# A nanobody against Alteribacter thioredoxin

The target is a thioredoxin from Alteribacter, possibly one domain of the full protein. The site combines helical residues, including Glu8, Ile11, Ile14, Glu15, Ile62 and Phe66, with a loop and strand running from Asp79 to Pro82.

Target sequence: MIECSNEENLIKGIEQNKAIVYFYTPMCGTCALANRFLEMTEPLVEENITIYKSNIAFFPTISRAFKVESVPCAVFIEDGKPVEKMYAFQSVTNVYEQIRLFSNRRDTS

Starting nanobody: QVQLVESGGGLVQAEGSLRLSCLVSGDVSGIYLMGWYRQAPGKQREFVARIYLDVVTSYADSVRGRFTISKDNSKKTLYLQMGSLQPEDTAVYYCRLVQSPKYWGQGTQVTVSS

Numbering is sequential along each chain, without an antibody scheme. All structures and binding changes here are computational predictions, with no laboratory measurement behind them. Each trial makes substitutions in the binder and is compared with the baseline, the best design so far.

## The hydrophobic patch and Glu15

Q: What does Tyr52Leu + Pro101Ala do?

A: Predicted binding is sharply reduced, and the variant cannot be placed reliably. In the baseline, CDR2's Tyr52 rests against target Ile11, Ile14, Phe66 and Gly80, and hydrogen bonds to the Gly80 backbone. Leucine has neither the ring nor the hydroxyl. That seems the likelier cause, since binder Pro101 has no steady contact.

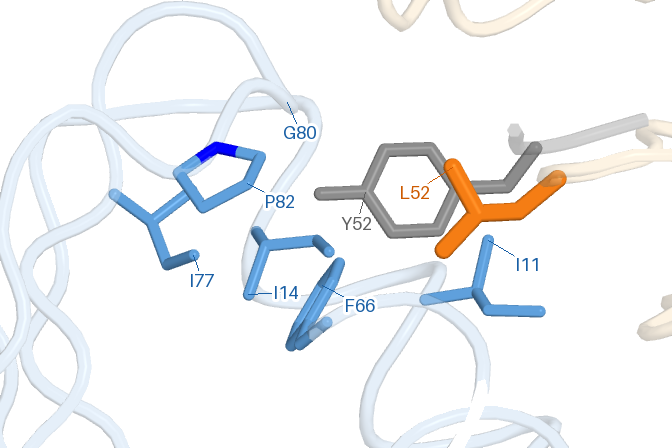
Tyr52Leu near target Ile11, Ile14, Phe66 and Gly80, with the old side chain gray, the new one orange and target residues blue. These views use one predicted model apiece and draw its polar contacts as dashes; some don't hold up in repeat predictions, and the text doesn't count them.

Q: How does Tyr59Lys + Arg96Lys fare?

A: Predicted binding is greatly reduced, with no dependable pose. Binder Tyr59 only grazes target Glu8, while Arg96 in CDR3 forms a salt bridge with target Glu15. Lysine keeps that charge but has less reach and fewer hydrogen bond donors. Either substitution could be responsible.

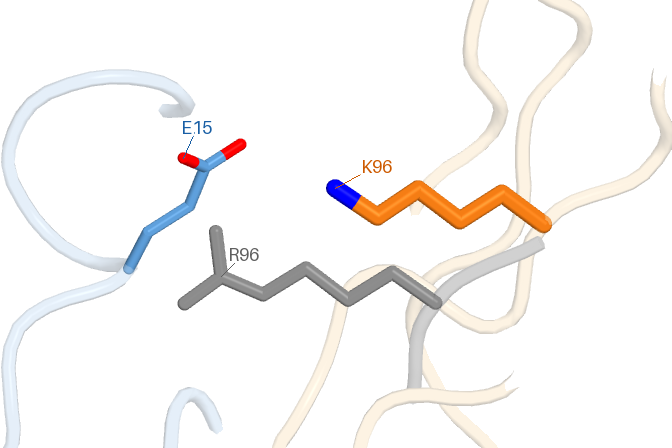
Arg96Lys beside target Glu15.

Q: What about Val98Pro + Pro101Leu in CDR3?

A: Predicted binding is reduced, and the docking becomes uncertain. Binder Val98 had leaned on target Glu15, while Pro101 had no stable partner. Adding one proline and removing another changes the shapes a backbone can adopt, so the loop may no longer fit.

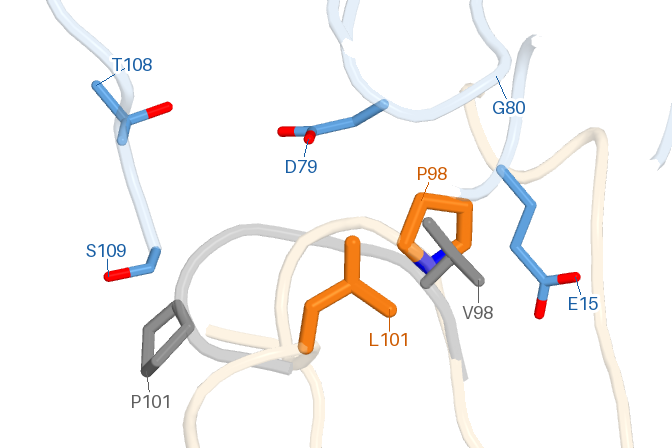
Val98Pro + Pro101Leu near target Glu15, Asp79 and Gly80.

Q: What follows from Arg50Lys + Ser58Tyr?

A: Predicted binding is much reduced, and no convincing complex emerges. Binder Arg50 lies along target Ile11 and Lys12 and pairs with Glu15, a double role that lysine may fill poorly. Tyrosine might also crowd target Glu8, where the small Ser58 had fitted.

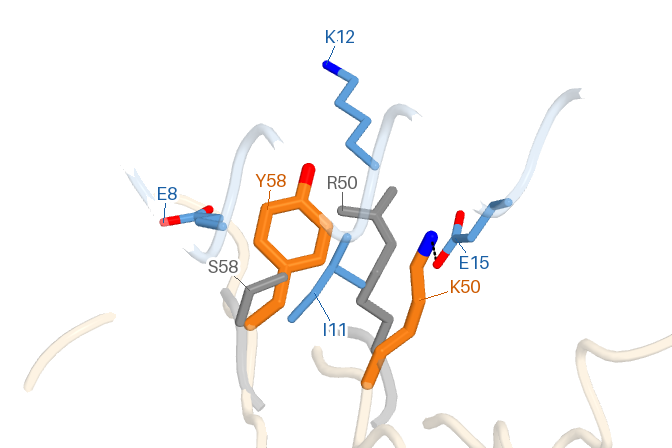
Arg50Lys + Ser58Tyr with target Glu8, Ile11, Lys12 and Glu15.

## CDR1, CDR2 and the target's 79–82 segment

Q: What is the effect of Tyr32Arg + Tyr59Phe?

A: Predicted binding is improved, and this becomes the baseline. In CDR1, Tyr32 had covered target Gly80, Lys81 and Pro82, whereas arginine meets only Lys81. Binder Phe59 has no steady contact.

Nearby, binder Ile31 now reaches target Ala65, Phe66 and Pro82, while binder Leu53 leaves target Phe66 and binder Val56 leaves target Ile62. The new hydrophobic packing may help, but neither substitution can be credited alone.

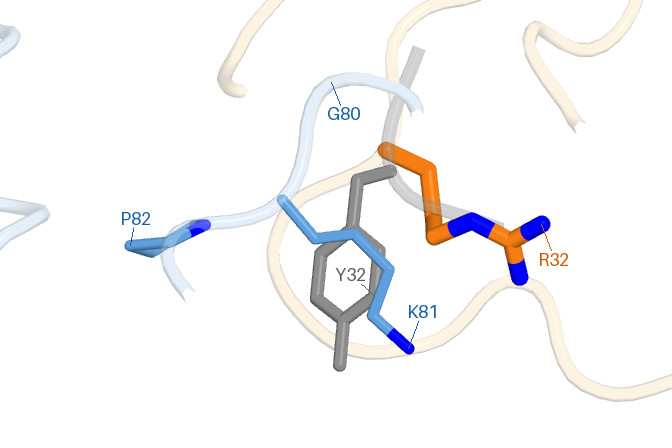
Tyr32Arg beside target Gly80, Lys81 and Pro82.

Q: How does the design respond to Arg50His + Leu53Lys?

A: Predicted binding is strongly reduced, leaving no trustworthy pose. Histidine is shorter than arginine and mostly neutral, so it is unlikely to sustain the salt bridge to target Glu15. Lysine brings a charge to the largely nonpolar surface of target Thr61, Ile62 and Ala65, where binder Leu53 had rested.

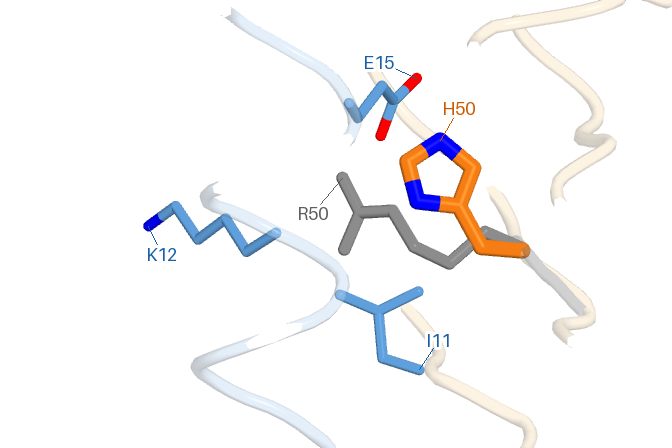
Arg50His, laid onto the earlier design's pose, with target Ile11, Lys12 and Glu15.

Q: What happens with Ile31Leu + Val98Gly?

A: Predicted binding is reduced by a wide margin, and the binder's position is unresolved. Leucine changes the shape of the side chain lying against target Ala65, Phe66 and Pro82. Glycine removes the one that met target Glu15 and Asp79, and may also loosen CDR3.

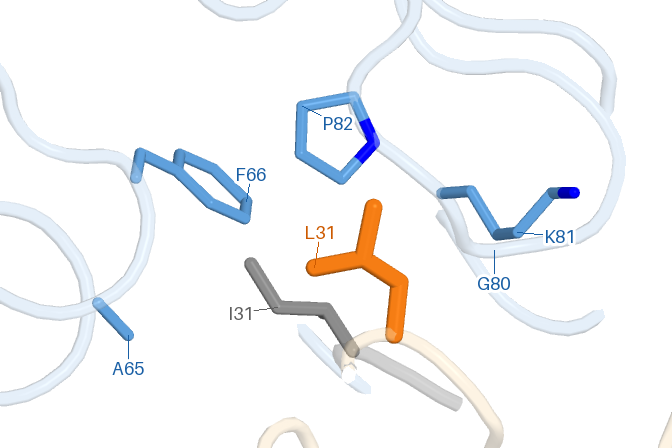
Ile31Leu near target Ala65, Phe66 and Pro82.

Q: And Tyr52Phe + Gln99Arg?

A: Predicted binding is heavily reduced, without a credible docking. Phenylalanine keeps the ring that met target Ile11, Phe66 and Gly80, but lacks a hydroxyl to bond to the Gly80 backbone. That may matter, although binder Gln99, which only brushes target Asp79, changes too.

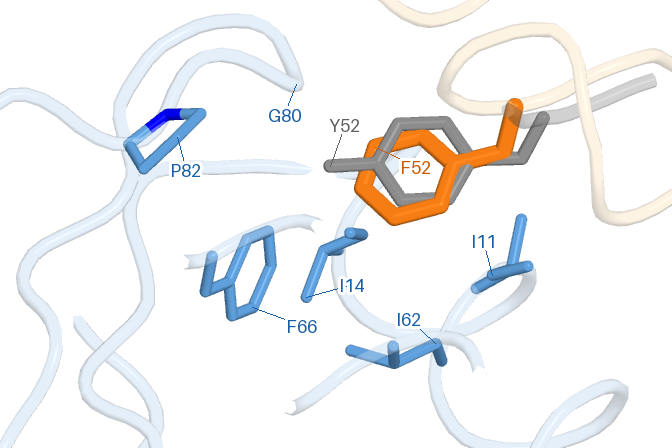
Tyr52Phe among target Ile11, Ile14, Phe66 and Gly80.

Q: Where does Leu53Phe + Ser100Asn lead?

A: Predicted binding is greatly reduced, and no pose is well supported. Phenylalanine may be too bulky for leucine's place against target Thr61, Ile62 and Ala65. Binder Ser100 had hydrogen bonded to target Asp79 through both backbone and side chain, an arrangement the longer asparagine could upset.

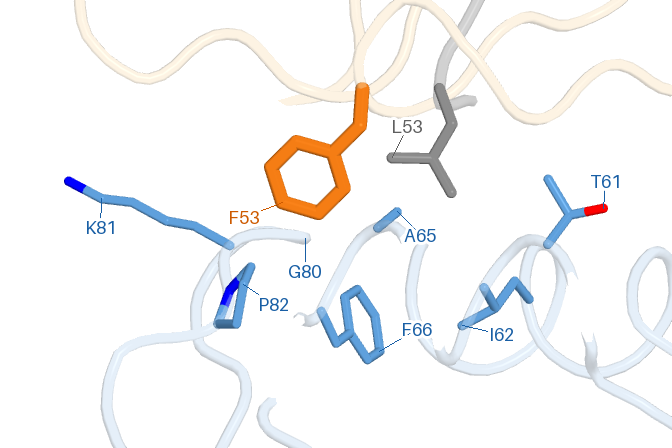
Leu53Phe near target Thr61, Ile62, Ala65 and Phe66.

Q: What comes of Arg32Tyr + Ser58Thr?

A: Predicted binding is improved, and both substitutions enter the baseline. The restored Tyr32 lies against target Gly80 as well as Lys81. Thr58 meets target Glu8 as serine did, with an added methyl group.

Binder Arg50 gains packing against target Glu15 and binder Leu53 regains target Phe66, while binder Ile31 loses its hydrophobic contacts. Arg32 is therefore not needed for a gain over the start, though this trial cannot separate the tyrosine's contribution from the threonine's.

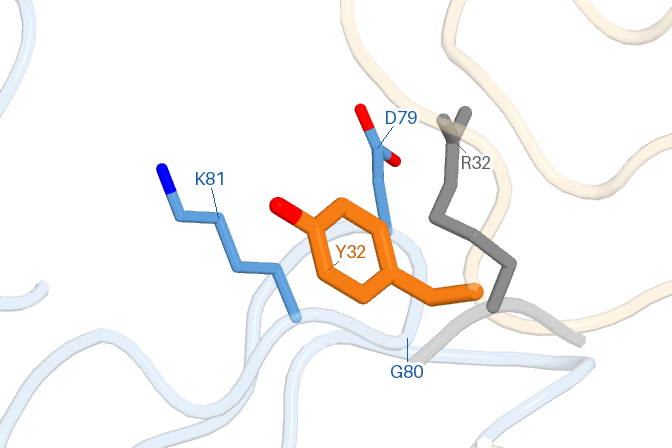
Arg32Tyr beside target Asp79, Gly80 and Lys81.

Q: What does Tyr32Asp + Ser100Arg change?

A: Predicted binding is reduced, even though binder Arg100 keeps the backbone hydrogen bond to target Asp79 and adds a salt bridge to it. The short Asp32 hardly reaches target Gly80 and Lys81. Binder Arg50 shifts its packing from target Lys12 and Glu15 to Ile11, and binder Val98 loses target Asp79. The new charge pair apparently does not repay the lost fit.

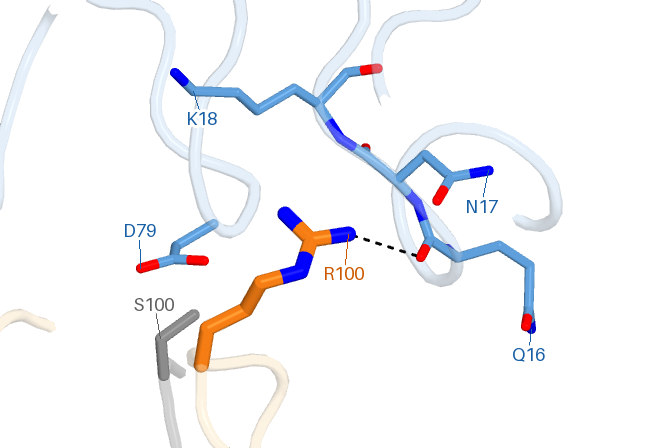
Ser100Arg near target Lys18 and Asp79.

## Packing around the target's helices

Q: How does Leu53Ala + Val98Ala turn out?

A: Predicted binding is sharply reduced. Binder Leu53 had rested on target Ala65 and Phe66, but alanine only skims Ala65. Binder Ala98 likewise falls almost out of reach of target Glu15 and Asp79. Other contacts shuffle, with binder Leu33 losing target Ile14. A methyl group is probably too small at one or both positions.

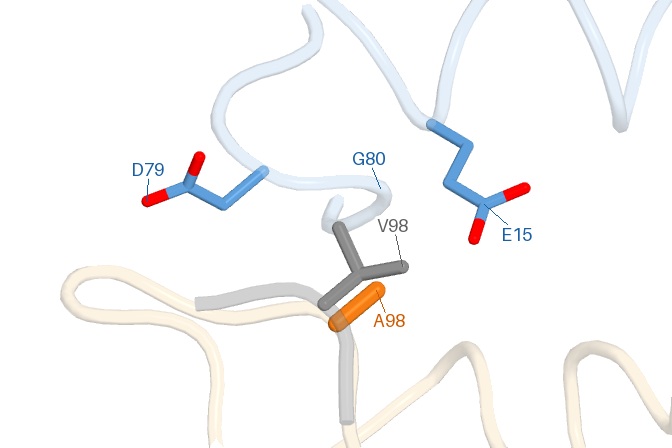
Val98Ala near target Glu15, Asp79 and Gly80.

Q: What does Tyr52Val + Val55His bring?

A: Predicted binding is much reduced, with no reliable placement. Valine cannot be expected to span tyrosine's patch of target Ile11, Ile14, Ile62 and Phe66, and its side chain cannot hydrogen bond to target Gly80. Histidine also puts a larger, polar group where binder Val55 touched target Thr61.

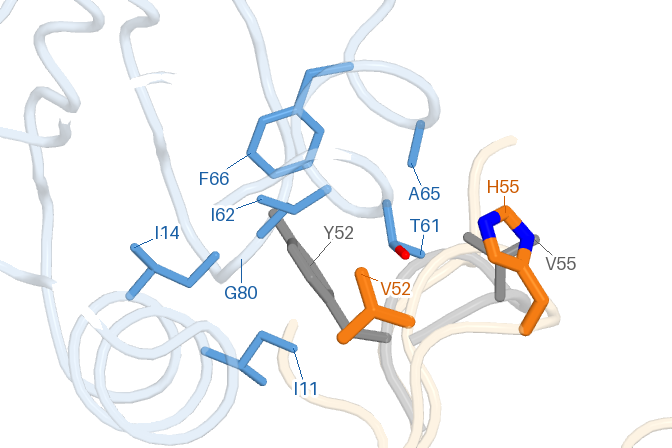
Tyr52Val + Val55His with target Ile11, Ile14, Thr61, Phe66 and Gly80.

Q: What is the result of Leu33Tyr + Gln99Phe?

A: Predicted binding is strongly reduced, and the complex is left in doubt. Binder Leu33 nestles against target Ile11, Ile14 and Glu15, where a tyrosine may be an awkward fit. Phenylalanine at 99 replaces a polar residue at the fringe of target Asp79 and could share the blame.

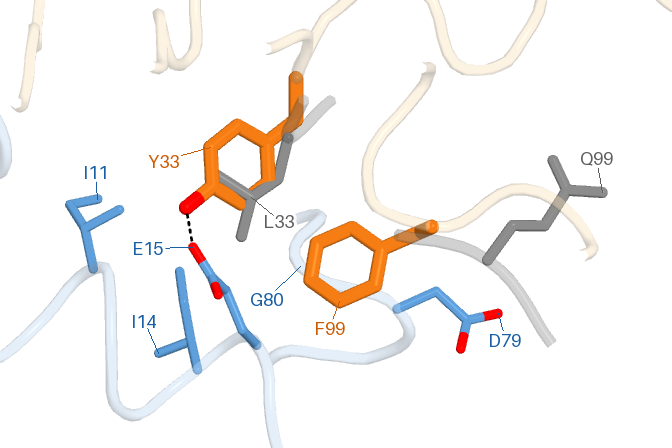
Leu33Tyr + Gln99Phe near target Ile11, Ile14, Glu15 and Asp79.

Q: How about Leu33Phe + Thr58Ser?

A: Predicted binding is reduced. Binder Phe33 keeps leucine's partners and adds target Gly80, while binder Ser58 touches target Ile11 as well as Glu8. Binder Arg50 trades packing on target Glu15 for Ile11. The contacts do not clearly explain the loss, and touching more residues need not mean fitting better.

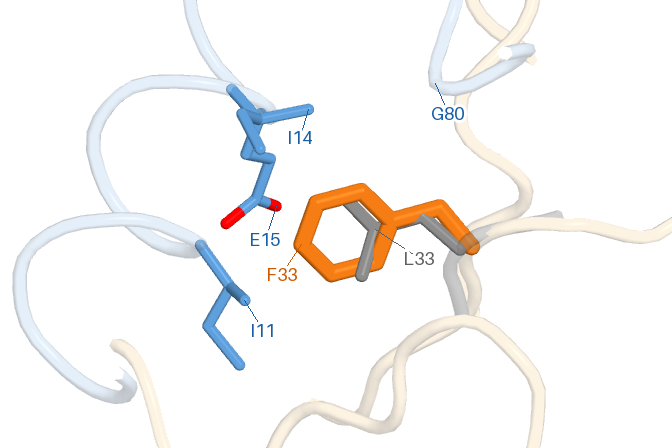
Leu33Phe among target Ile11, Ile14, Glu15 and Gly80.

## The rim and the acidic residues

Q: What does Ser29Lys + Ile31Ser do in CDR1?

A: Predicted binding is improved, and the pair is carried forward. Neither original residue has a steady contact in the baseline. Lys29 just reaches target Asp107, Ser31 stays unengaged, and binder Arg50 loses some packing against target Glu15. A loose charge attraction or the removal of an exposed hydrophobic side chain might help, but the contacts offer little explanation.

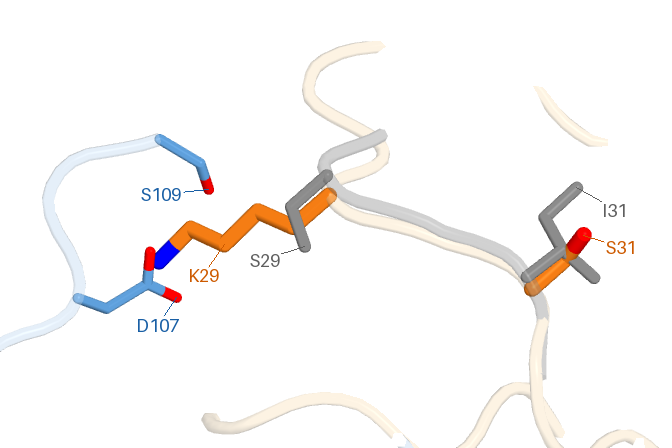
Ser29Lys + Ile31Ser near target Asp107 and Ser109.

Q: How does Arg96Lys + Gln99Arg compare?

A: Predicted binding is reduced. Binder Lys96 keeps the salt bridge to target Glu15, and binder Arg50 regains packing there. Arg99, like glutamine, only brushes target Asp79. Lysine can thus form the bridge in the model, which suggests that the deeper loss with Tyr59Lys + Arg96Lys involved position 59 or the different baseline.

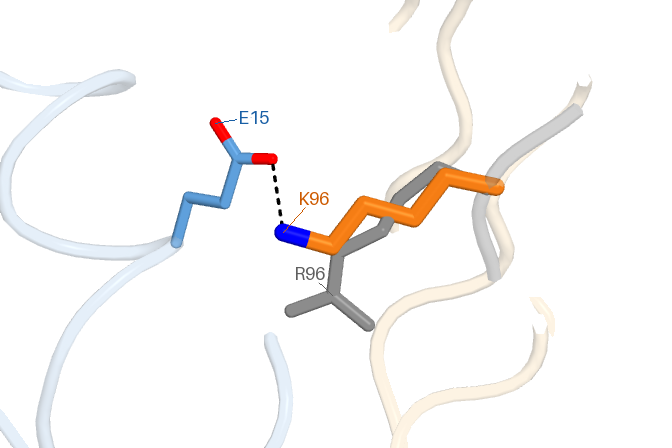
Arg96Lys next to target Glu15.

Q: What happens with Thr58Ser + Gln99Arg?

A: Predicted binding is greatly reduced, yet the contacts scarcely change and do not account for it. Binder Ser58 still meets target Glu8, Arg99 remains at the edge of target Asp79, and binder Val55 gains target Thr61. Each substitution has appeared in other unfavorable pairs, but never alone.

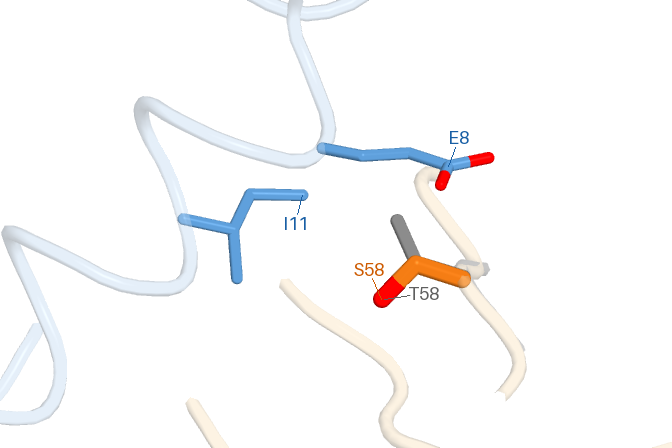
Thr58Ser beside target Glu8 and Ile11.

Q: What is the outcome of Tyr52Phe + Thr58Ser?

A: Predicted binding is heavily reduced, and no firm pose remains. Position 52 loses the hydroxyl directed at target Gly80, and position 58 loses a methyl beside target Glu8. Other Thr58Ser variants keep a defined pose, whereas no replacement of Tyr52 does, which points toward the missing hydroxyl.

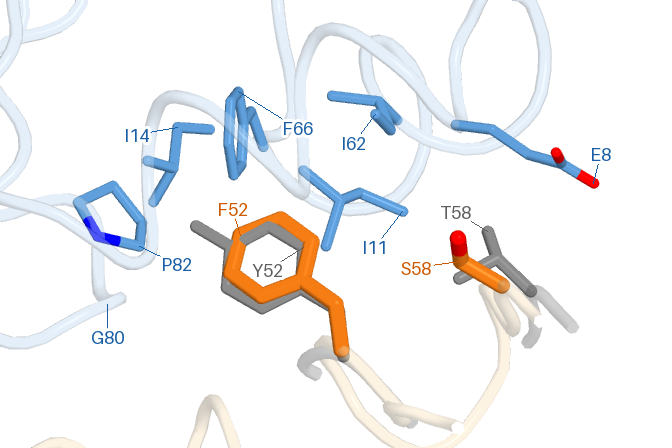
Tyr52Phe + Thr58Ser with target Glu8, Ile11, Phe66 and Gly80.

## What this target wants from a binder

The best design differs from the start by Ser29Lys + Ile31Ser + Ser58Thr + Tyr59Phe. Its predicted binding is greatly improved, and its interface is modelled with confidence.

Final nanobody: QVQLVESGGGLVQAEGSLRLSCLVSGDVKGSYLMGWYRQAPGKQREFVARIYLDVVTTFADSVRGRFTISKDNSKKTLYLQMGSLQPEDTAVYYCRLVQSPKYWGQGTQVTVSS

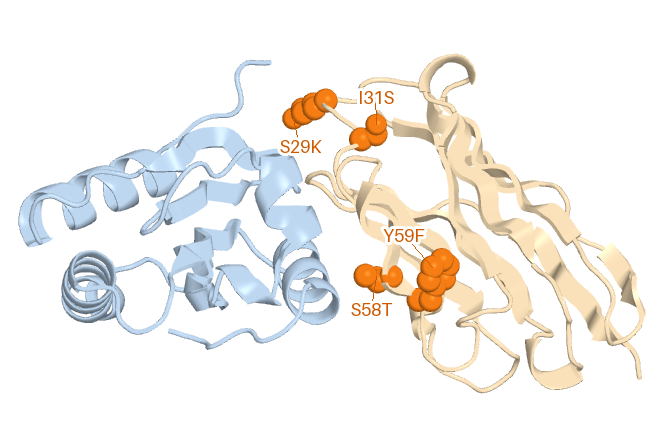
The whole final complex, with the target pale blue, the binder pale orange and side chains that differ from the start as orange spheres.

Because substitutions come in pairs, preferences at single positions are inferences. The predictions most consistently favor tyrosine at binder position 52, with its ring against target Ile11, Ile14, Ile62 and Phe66 and its hydroxyl bonded to the Gly80 backbone. Around it, they favor medium aliphatic side chains at binder Leu33, Leu53, Val56 and Val98, with Tyr32 over target Gly80 and Lys81.

The target's acidic residues are met by charged and polar partners. Glu15 takes salt bridges from binder Arg50 and Arg96 and a hydrogen bond from framework Tyr37. Target Glu8 pairs with binder Arg64 and lies against Thr58, while target Asp79 accepts hydrogen bonds from the small binder Ser100.

The predictions disfavor variants that replace Tyr52 or either arginine facing target Glu15, put aromatic rings at binder positions 33 or 53, shrink Val98, or place arginine at 99. They favor keeping that core intact and making changes at its edges, in CDR1 and at positions 58 and 59.